Side chains at the interface of a minibinder and a PIN-like protein

The starting design is an 82-residue minibinder that lays a short strand alongside a strand of its target, a DUF5615 family PIN-like protein from an Armatimonadota bacterium. Its helices cover the surface nearby. All structures and binding outcomes here are computed, and none is measured.

Target sequence: MLRYLLDEHLSPAVASGITTRRPDIPVVALRDWQAGAFLGAADETILAAAHADRRSLVTFDLRTVPALLRVWIESGSVHGGVVFVHARTLAPENVGGLVHALIGLWDAEHALDWTDRVVYLSR

Starting binder sequence: RYDPNEPVAYILSPFKREPIEFLLEMERAYADGRLTEDQVDRRLKEFALRLYQRVARDPGYSRAQRRRARRMIRKARRALAQ

Folding the sequences together gives this model.
Amino acid sequence: MLRYLLDEHLSPAVASGITTRRPDIPVVALRDWQAGAFLGAADETILAAAHADRRSLVTFDLRTVPALLRVWIESGSVHGGVVFVHARTLAPENVGGLVHALIGLWDAEHALDWTDRVVYLSR
Amino acid sequence: RYDPNEPVAYILSPFKREPIEFLLEMERAYADGRLTEDQVDRRLKEFALRLYQRVARDPGYSRAQRRRARRMIRKARRALAQ
Repeated sequence: MLRYLLDEHLSPAVASGITTRRPDIPVVALRDWQAGAFLGAADETILAAAHADRRSLVTFDLRTVPALLRVWIESGSVHGGVVFVHARTLAPENVGGLVHALIGLWDAEHALDWTDRVVYLSR
Repeated sequence: RYDPNEPVAYILSPFKREPIEFLLEMERAYADGRLTEDQVDRRLKEFALRLYQRVARDPGYSRAQRRRARRMIRKARRALAQ
């Protein structure tokens, strides 16, 4: 099942916007997750904690996260899923657009197994 | 009716290593100045189209998976036609 963890570059307003419209969609912003315990944590730590809580990471980071995923797969580790968002067409400041896009993804794909799933979200 | 501004989720699984190697290649091309961000986006959509075509043709995938792949082929083609 798809359960969102929004990385630090997605506003908590995106999480609250989803929850207000769709209280059935599990979503949390990293800034609020476990009282901010993971702010400033390394991407590896965040991915491991996300998997342990059955959450899929939503991120704009196409620069560093893919390298971590390769290391993870090579070591036999699994991850809870990653949604890479194209920042140019779904900009971080476009809260309404991100809310709409993440609700649409959840409706289409939430029931599937998100272990090791990789999604690219773009316009 | 399709809205070209509507976000599309391009599913890159179930292929674990191949999509990751492609993403790493795209990051290198962007960092080296060989591709712009818009060109990377287009390449990712083209890559996703090729993956969906392989899924749709492979009887090892479930009927639901193959049907979903065919829907995504149509969406990817429309996005790339823009």

Binder V8, Y10 and L12 make backbone hydrogen bonds with target S122, Y120 and V118. The binder's first helix rests against the target helix carrying P66 and R70, and its second reaches target H86, R88 and Y120. Each design is compared with the parent sequence, meaning the best so far.

If I11->S is introduced into the binder, binding to the target is predicted to improve. The strand residue I11 packs against target E109, R117 and V119, whereas serine only grazes R117, V118 and V119. A small polar group may suit this partly charged patch better than a branched hydrocarbon. The edit enters the parent sequence.

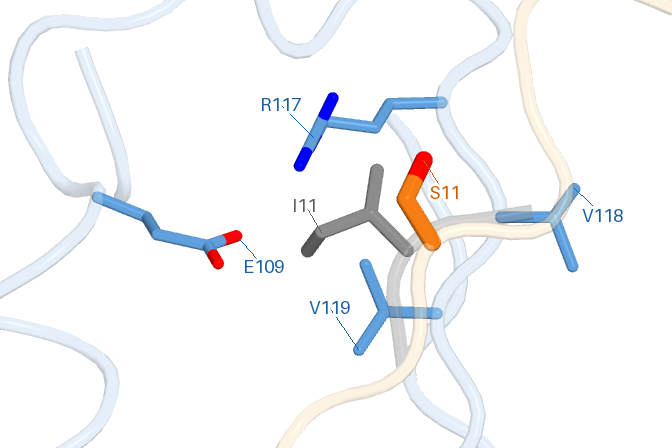
I11->S near target E109, R117, V118 and V119, with the old side chain gray, the new one orange and target residues blue. Throughout, dashed lines are the polar contacts of just the one model drawn; the text goes by what most predictions agree on, which may be fewer bonds.

For binding to the target, L44->I is predicted to be beneficial. Both side chains pack from the second helix against target Y120, but with isoleucine, binder L23 gains contact with target L62 and F84. The different branching may let this hydrophobic cluster settle more snugly. This edit is also carried forward.

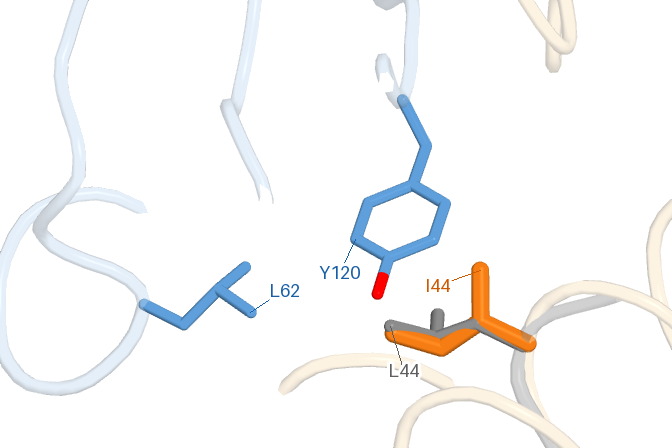
L44->I with target L62 and Y120.

For this binder, I44->S is predicted to hinder binding severely. Serine still touches target Y120, but binder L23 loses target L62, D41 stops packing on Y120, and K45 loses its hydrogen bond to S122. New contacts around the binder's strand do not compensate. Serine probably leaves the cluster underfilled, so I44 stays.

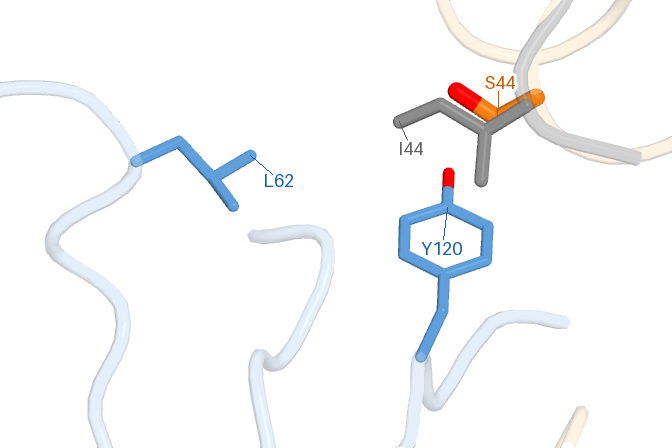
I44->S beside target L62 and Y120.

With P7->A in the binder, predicted binding stays about the same. The loop proline packs against target L90, H100, A101 and R123. Alanine touches L121 instead, and binder E6 loses its hydrogen bond to target H100. These contacts appear dispensable, but with no gain the parent sequence keeps proline.

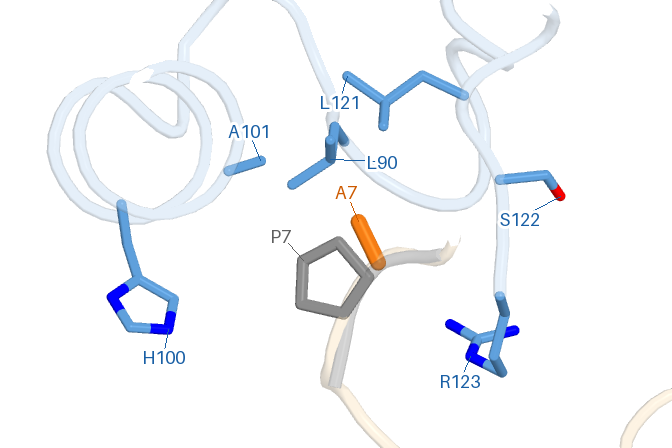
P7->A among target L90, H100, A101, L121, S122 and R123.

The edit L24->W is expected to be neutral for binding. From the first helix, leucine lies against target P66, A67 and R70, and tryptophan keeps A67 and R70. Binder E27 loses its salt bridge to target R63, while binder P7 and Y10 gain contacts. The site seems to have room for a large ring without rewarding it, and L24 remains.

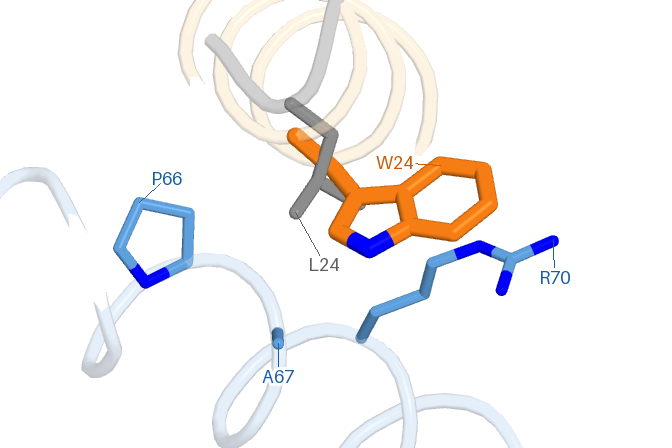
L24->W with target P66, A67 and R70.

For this binder, L12->A is binding-neutral in the prediction. Just past the strand, either residue hydrogen-bonds to target V118 through its backbone, which needs no particular side chain. Binder S13 switches its hydrogen bond from the V118 backbone to target R117. Leucine's side chain seems to add little, though the edit is not kept.

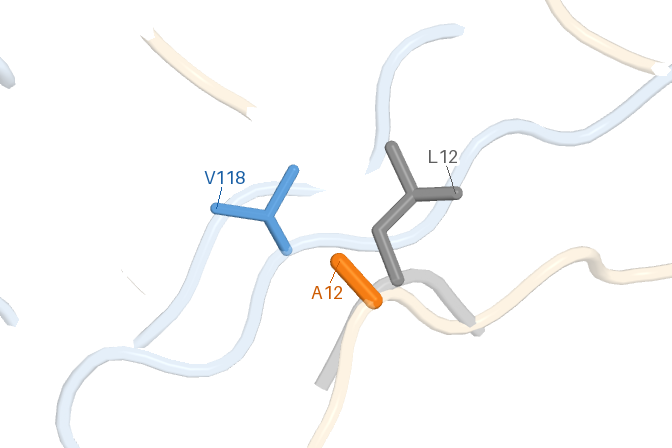
L12->A next to target V118.

If K45->L is introduced, predicted binding weakens sharply. Lysine reaches from the second helix to hydrogen-bond with target S122 and the backbone of R123. Leucine has no side-chain donor and packs on Y120 instead. Hydrogen bonds from binder S11 to target R117 and from D41 to S122 also disappear. Extra packing seems a poor substitute for this polar network, and K45 is retained.

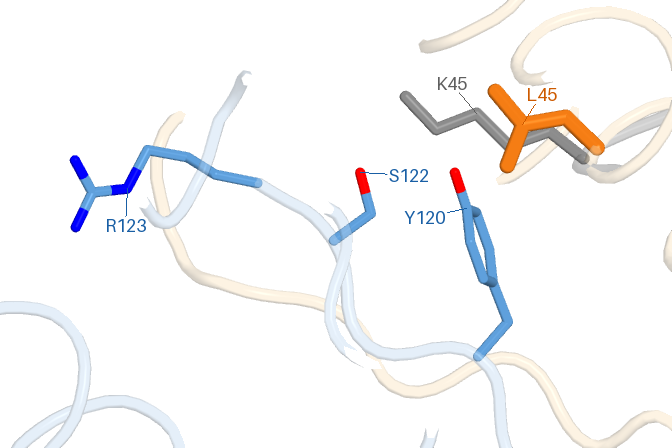
K45->L near target Y120, S122 and R123.

For binding to the target, E27->D is computed to be neutral. Both acids pack against target R63 from the first helix and form a salt bridge with it. The flexible arginine can presumably accommodate the shorter partner. The parent sequence is unchanged.

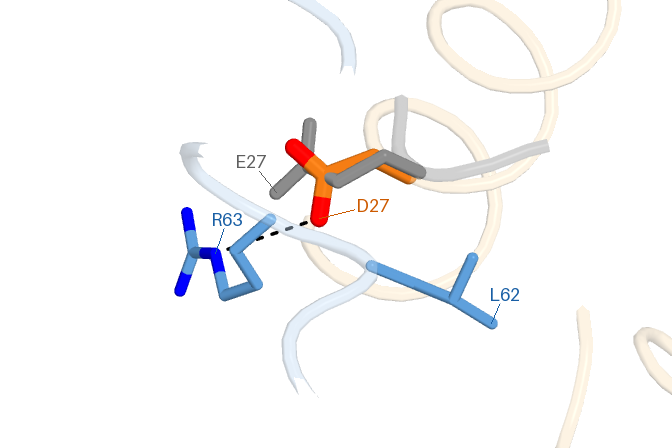
E27->D with target L62 and R63.

The edit L23->Y is predicted to hinder binding greatly. Tyrosine touches the same target residues as this first-helix leucine, L62, P66 and F84, so contacts alone do not explain the loss. A rigid ring with a hydroxyl may fit badly in a close hydrophobic pocket. Leucine stays.

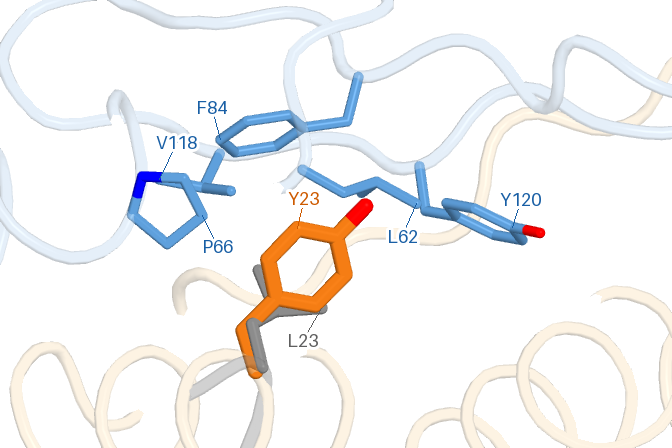
L23->Y among target L62, P66, F84, V118 and Y120.

If the binder takes E21->Y, binding is expected to stay about the same. Glutamate, on the first helix, forms a salt bridge with target R70 but sits near the like charge of E74. Tyrosine packs on R70 and hydrogen-bonds to E74. Losing an attraction and a repulsion together may even out, and the edit is not adopted.

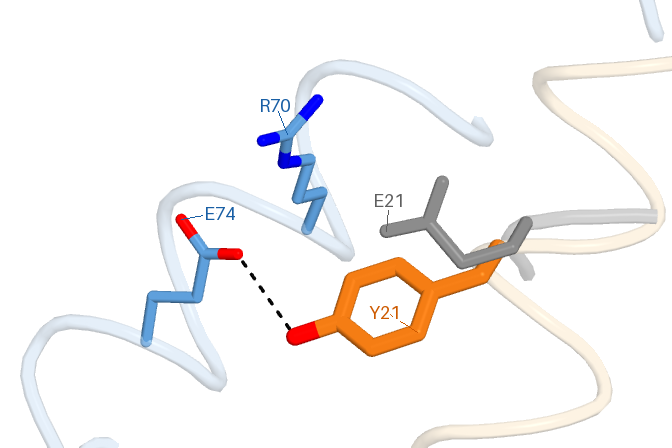
E21->Y with target R70 and E74.

For binding to the target, S13->Q is predicted to be detrimental. The loop serine packs on target R117 and hydrogen-bonds to the V118 backbone, while glutamine keeps only the packing. Binder E27 also loses its salt bridge to target R63. Earlier designs lose each of these bonds harmlessly, so glutamine's length may be part of the problem. Serine is kept.

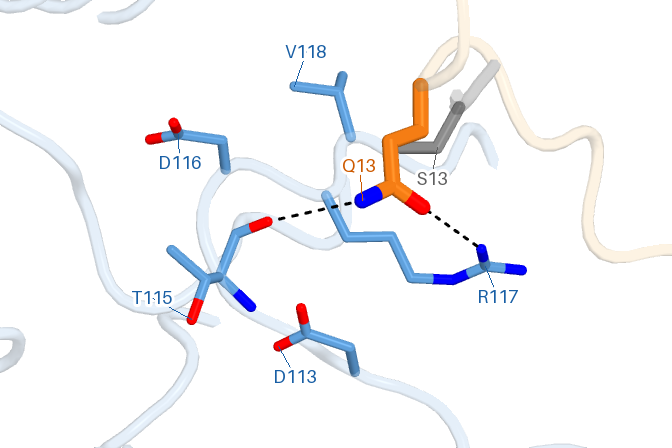
S13->Q near target D113, T115, D116, R117 and V118.

For this binder, Y10->H leaves predicted binding about level. Tyrosine pairs backbones with target Y120 and packs against it, whereas histidine makes no consistent contact. The whole binder shifts, losing contacts at N5, E6 and P7 while its F15 and P19 engage target V118. This is a different arrangement, so it says little about histidine's fit in the original one. The parent sequence keeps Y10.

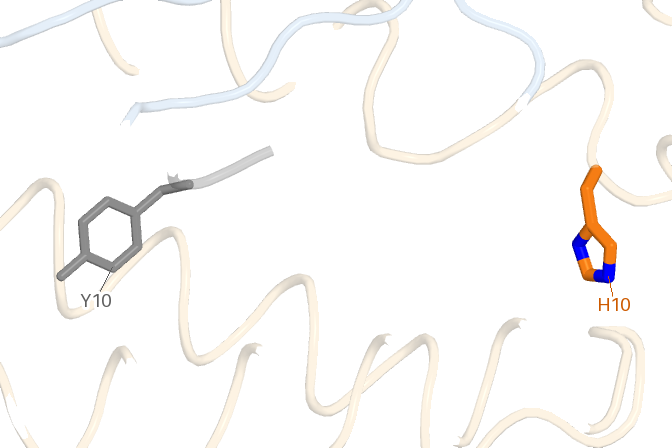
Y10->H, with the old binder laid onto the new pose and no target residue close enough to be drawn.

If Y10->I is introduced, binding is predicted to weaken greatly. Isoleucine preserves the backbone bond to target Y120 but loses the packing against it. The aromatic ring probably matters as long as the binder sits this way, a requirement the histidine design may escape by moving. Tyrosine again stays.

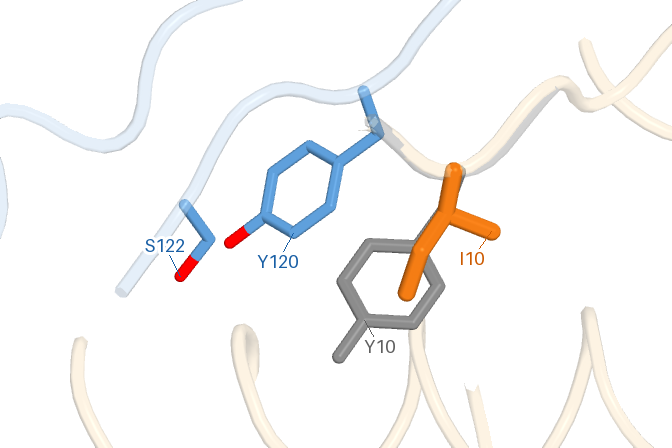
Y10->I beside target Y120 and S122.

For binding, R68->A is neutral in the prediction. This third-helix arginine packs on target E109 and forms a salt bridge with it, but also lies near positively charged R117. Alanine has no lasting target contact. Attraction and repulsion may roughly cancel here, and the parent sequence retains R68.

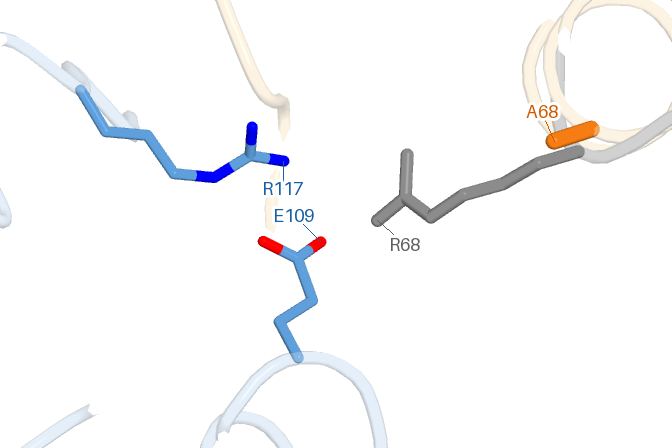
R68->A with target E109 and R117.

For this binder, L12->F is predicted to help binding. Phenylalanine keeps the backbone bond to target V118 and adds packing against V118 and Y120. Binder S13 changes partners just as it does with the neutral L12->A, so the gain probably comes from the ring covering surface that the smaller residues miss. F12 joins the parent sequence.

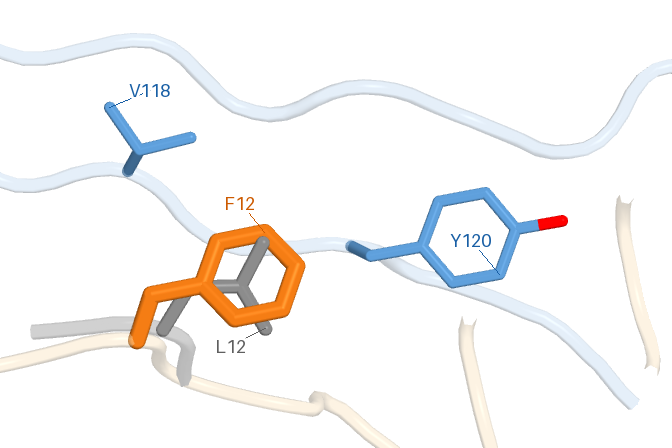
L12->F with target V118 and Y120.

With I44->F introduced, predicted binding weakens. Phenylalanine keeps target Y120 and reaches L62, but binder L23 loses L62 and K45 loses its hydrogen bond to target S122. The ring seems to crowd its neighbours. Together with the leucine and serine results, this suggests a site for a medium-sized hydrophobic group, and isoleucine remains.

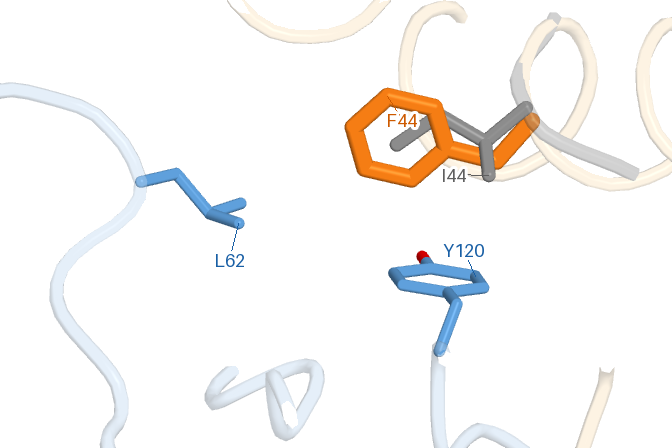
I44->F near target L62 and Y120.

On the parent sequence that now carries F12, E21->Y is predicted to be neutral. Tyrosine gives up the salt bridge to target R70, packs on R70 and E74, and hydrogen-bonds to E74. The exchange again appears even, and glutamate stays.

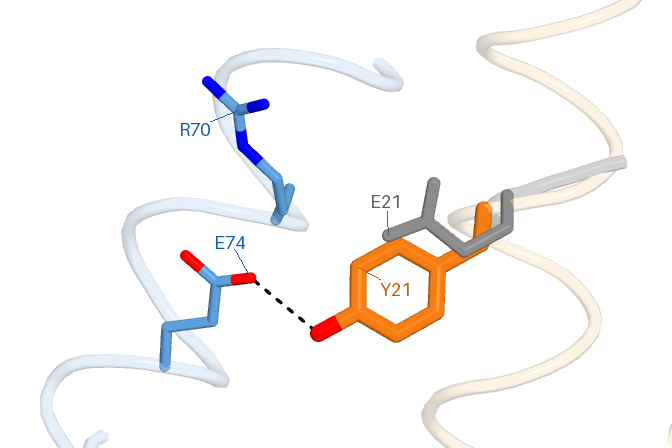
E21->Y in the F12 binder, with target R70 and E74.

For this binder, D41->S is expected to be binding-neutral. From the second helix, aspartate hydrogen-bonds to target H86, Y120 and S122. Serine keeps the bonds to H86 and Y120 but loses S122 and the packing on Y120, while binder E37 and D38 lose some packing too. A small polar group seems sufficient, although D41 is retained.

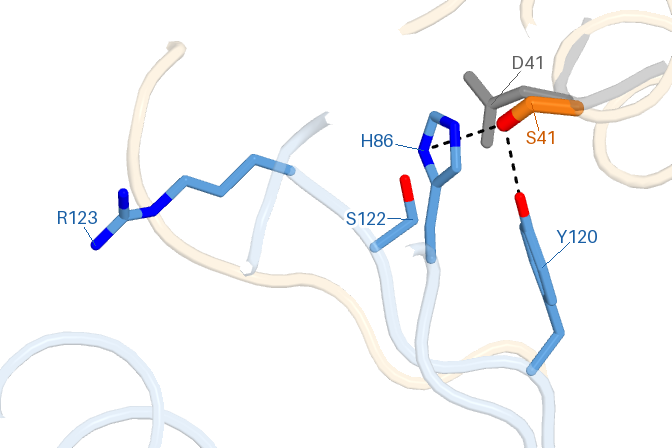
D41->S among target H86, Y120, S122 and R123.

If E21->M is introduced, predicted binding stays about the same. Methionine packs on target R70 in place of the salt bridge and removes the like charge near E74, while binder I20 gains contact with target I73. As with tyrosine, the charge at this position appears optional. The edit is not carried forward.

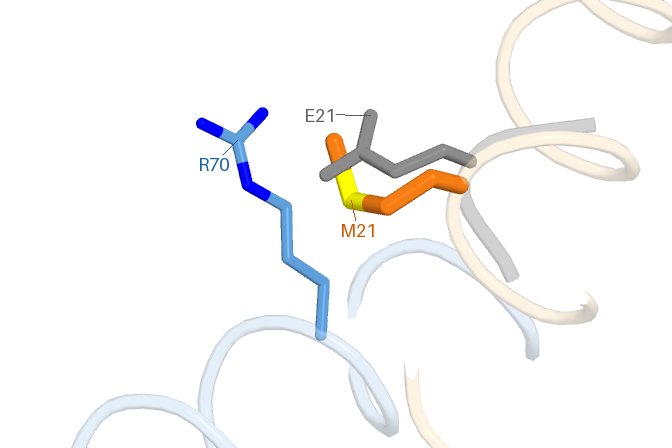
E21->M next to target R70.

The best design overall combines I11->S, L44->I and L12->F. It is predicted to bind far better than the starting design, and its interface is modelled with confidence.

Final binder sequence: RYDPNEPVAYSFSPFKREPIEFLLEMERAYADGRLTEDQVDRRIKEFALRLYQRVARDPGYSRAQRRRARRMIRKARRALAQ

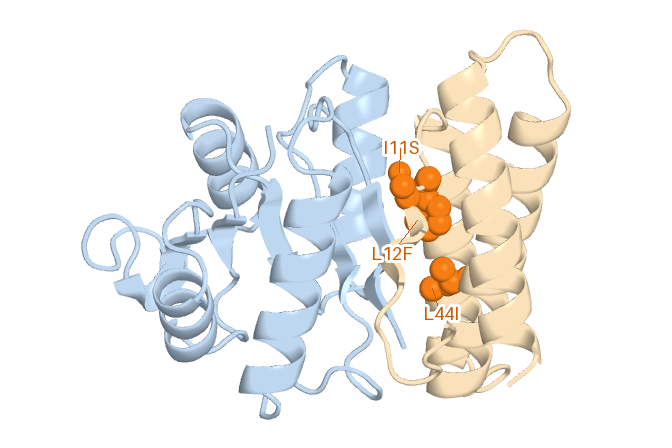
The final complex, with the target pale blue, the binder pale orange and the side chains that differ from the start shown as orange spheres.

For this target, the predictions favor a binder that pairs its backbone with the target strand from V118 to S122 and surrounds target Y120 with well-fitted side chains: aromatic rings at binder positions 10 and 12, and isoleucine at 44. They favor leucine at 23, facing target L62, P66 and F84. Polar groups are preferred nearby, with serine at 11 and 13 beside target R117, and lysine at 45 bonding to target S122 and R123.

Binder positions 7, 21, 24, 27, 41 and 68 tolerate the replacements tried, and the salt bridges from 21 and 68, each beside a like charge, appear dispensable. The predictions argue against serine or phenylalanine at 44, tyrosine at 23, isoleucine at 10, glutamine at 13 and leucine at 45.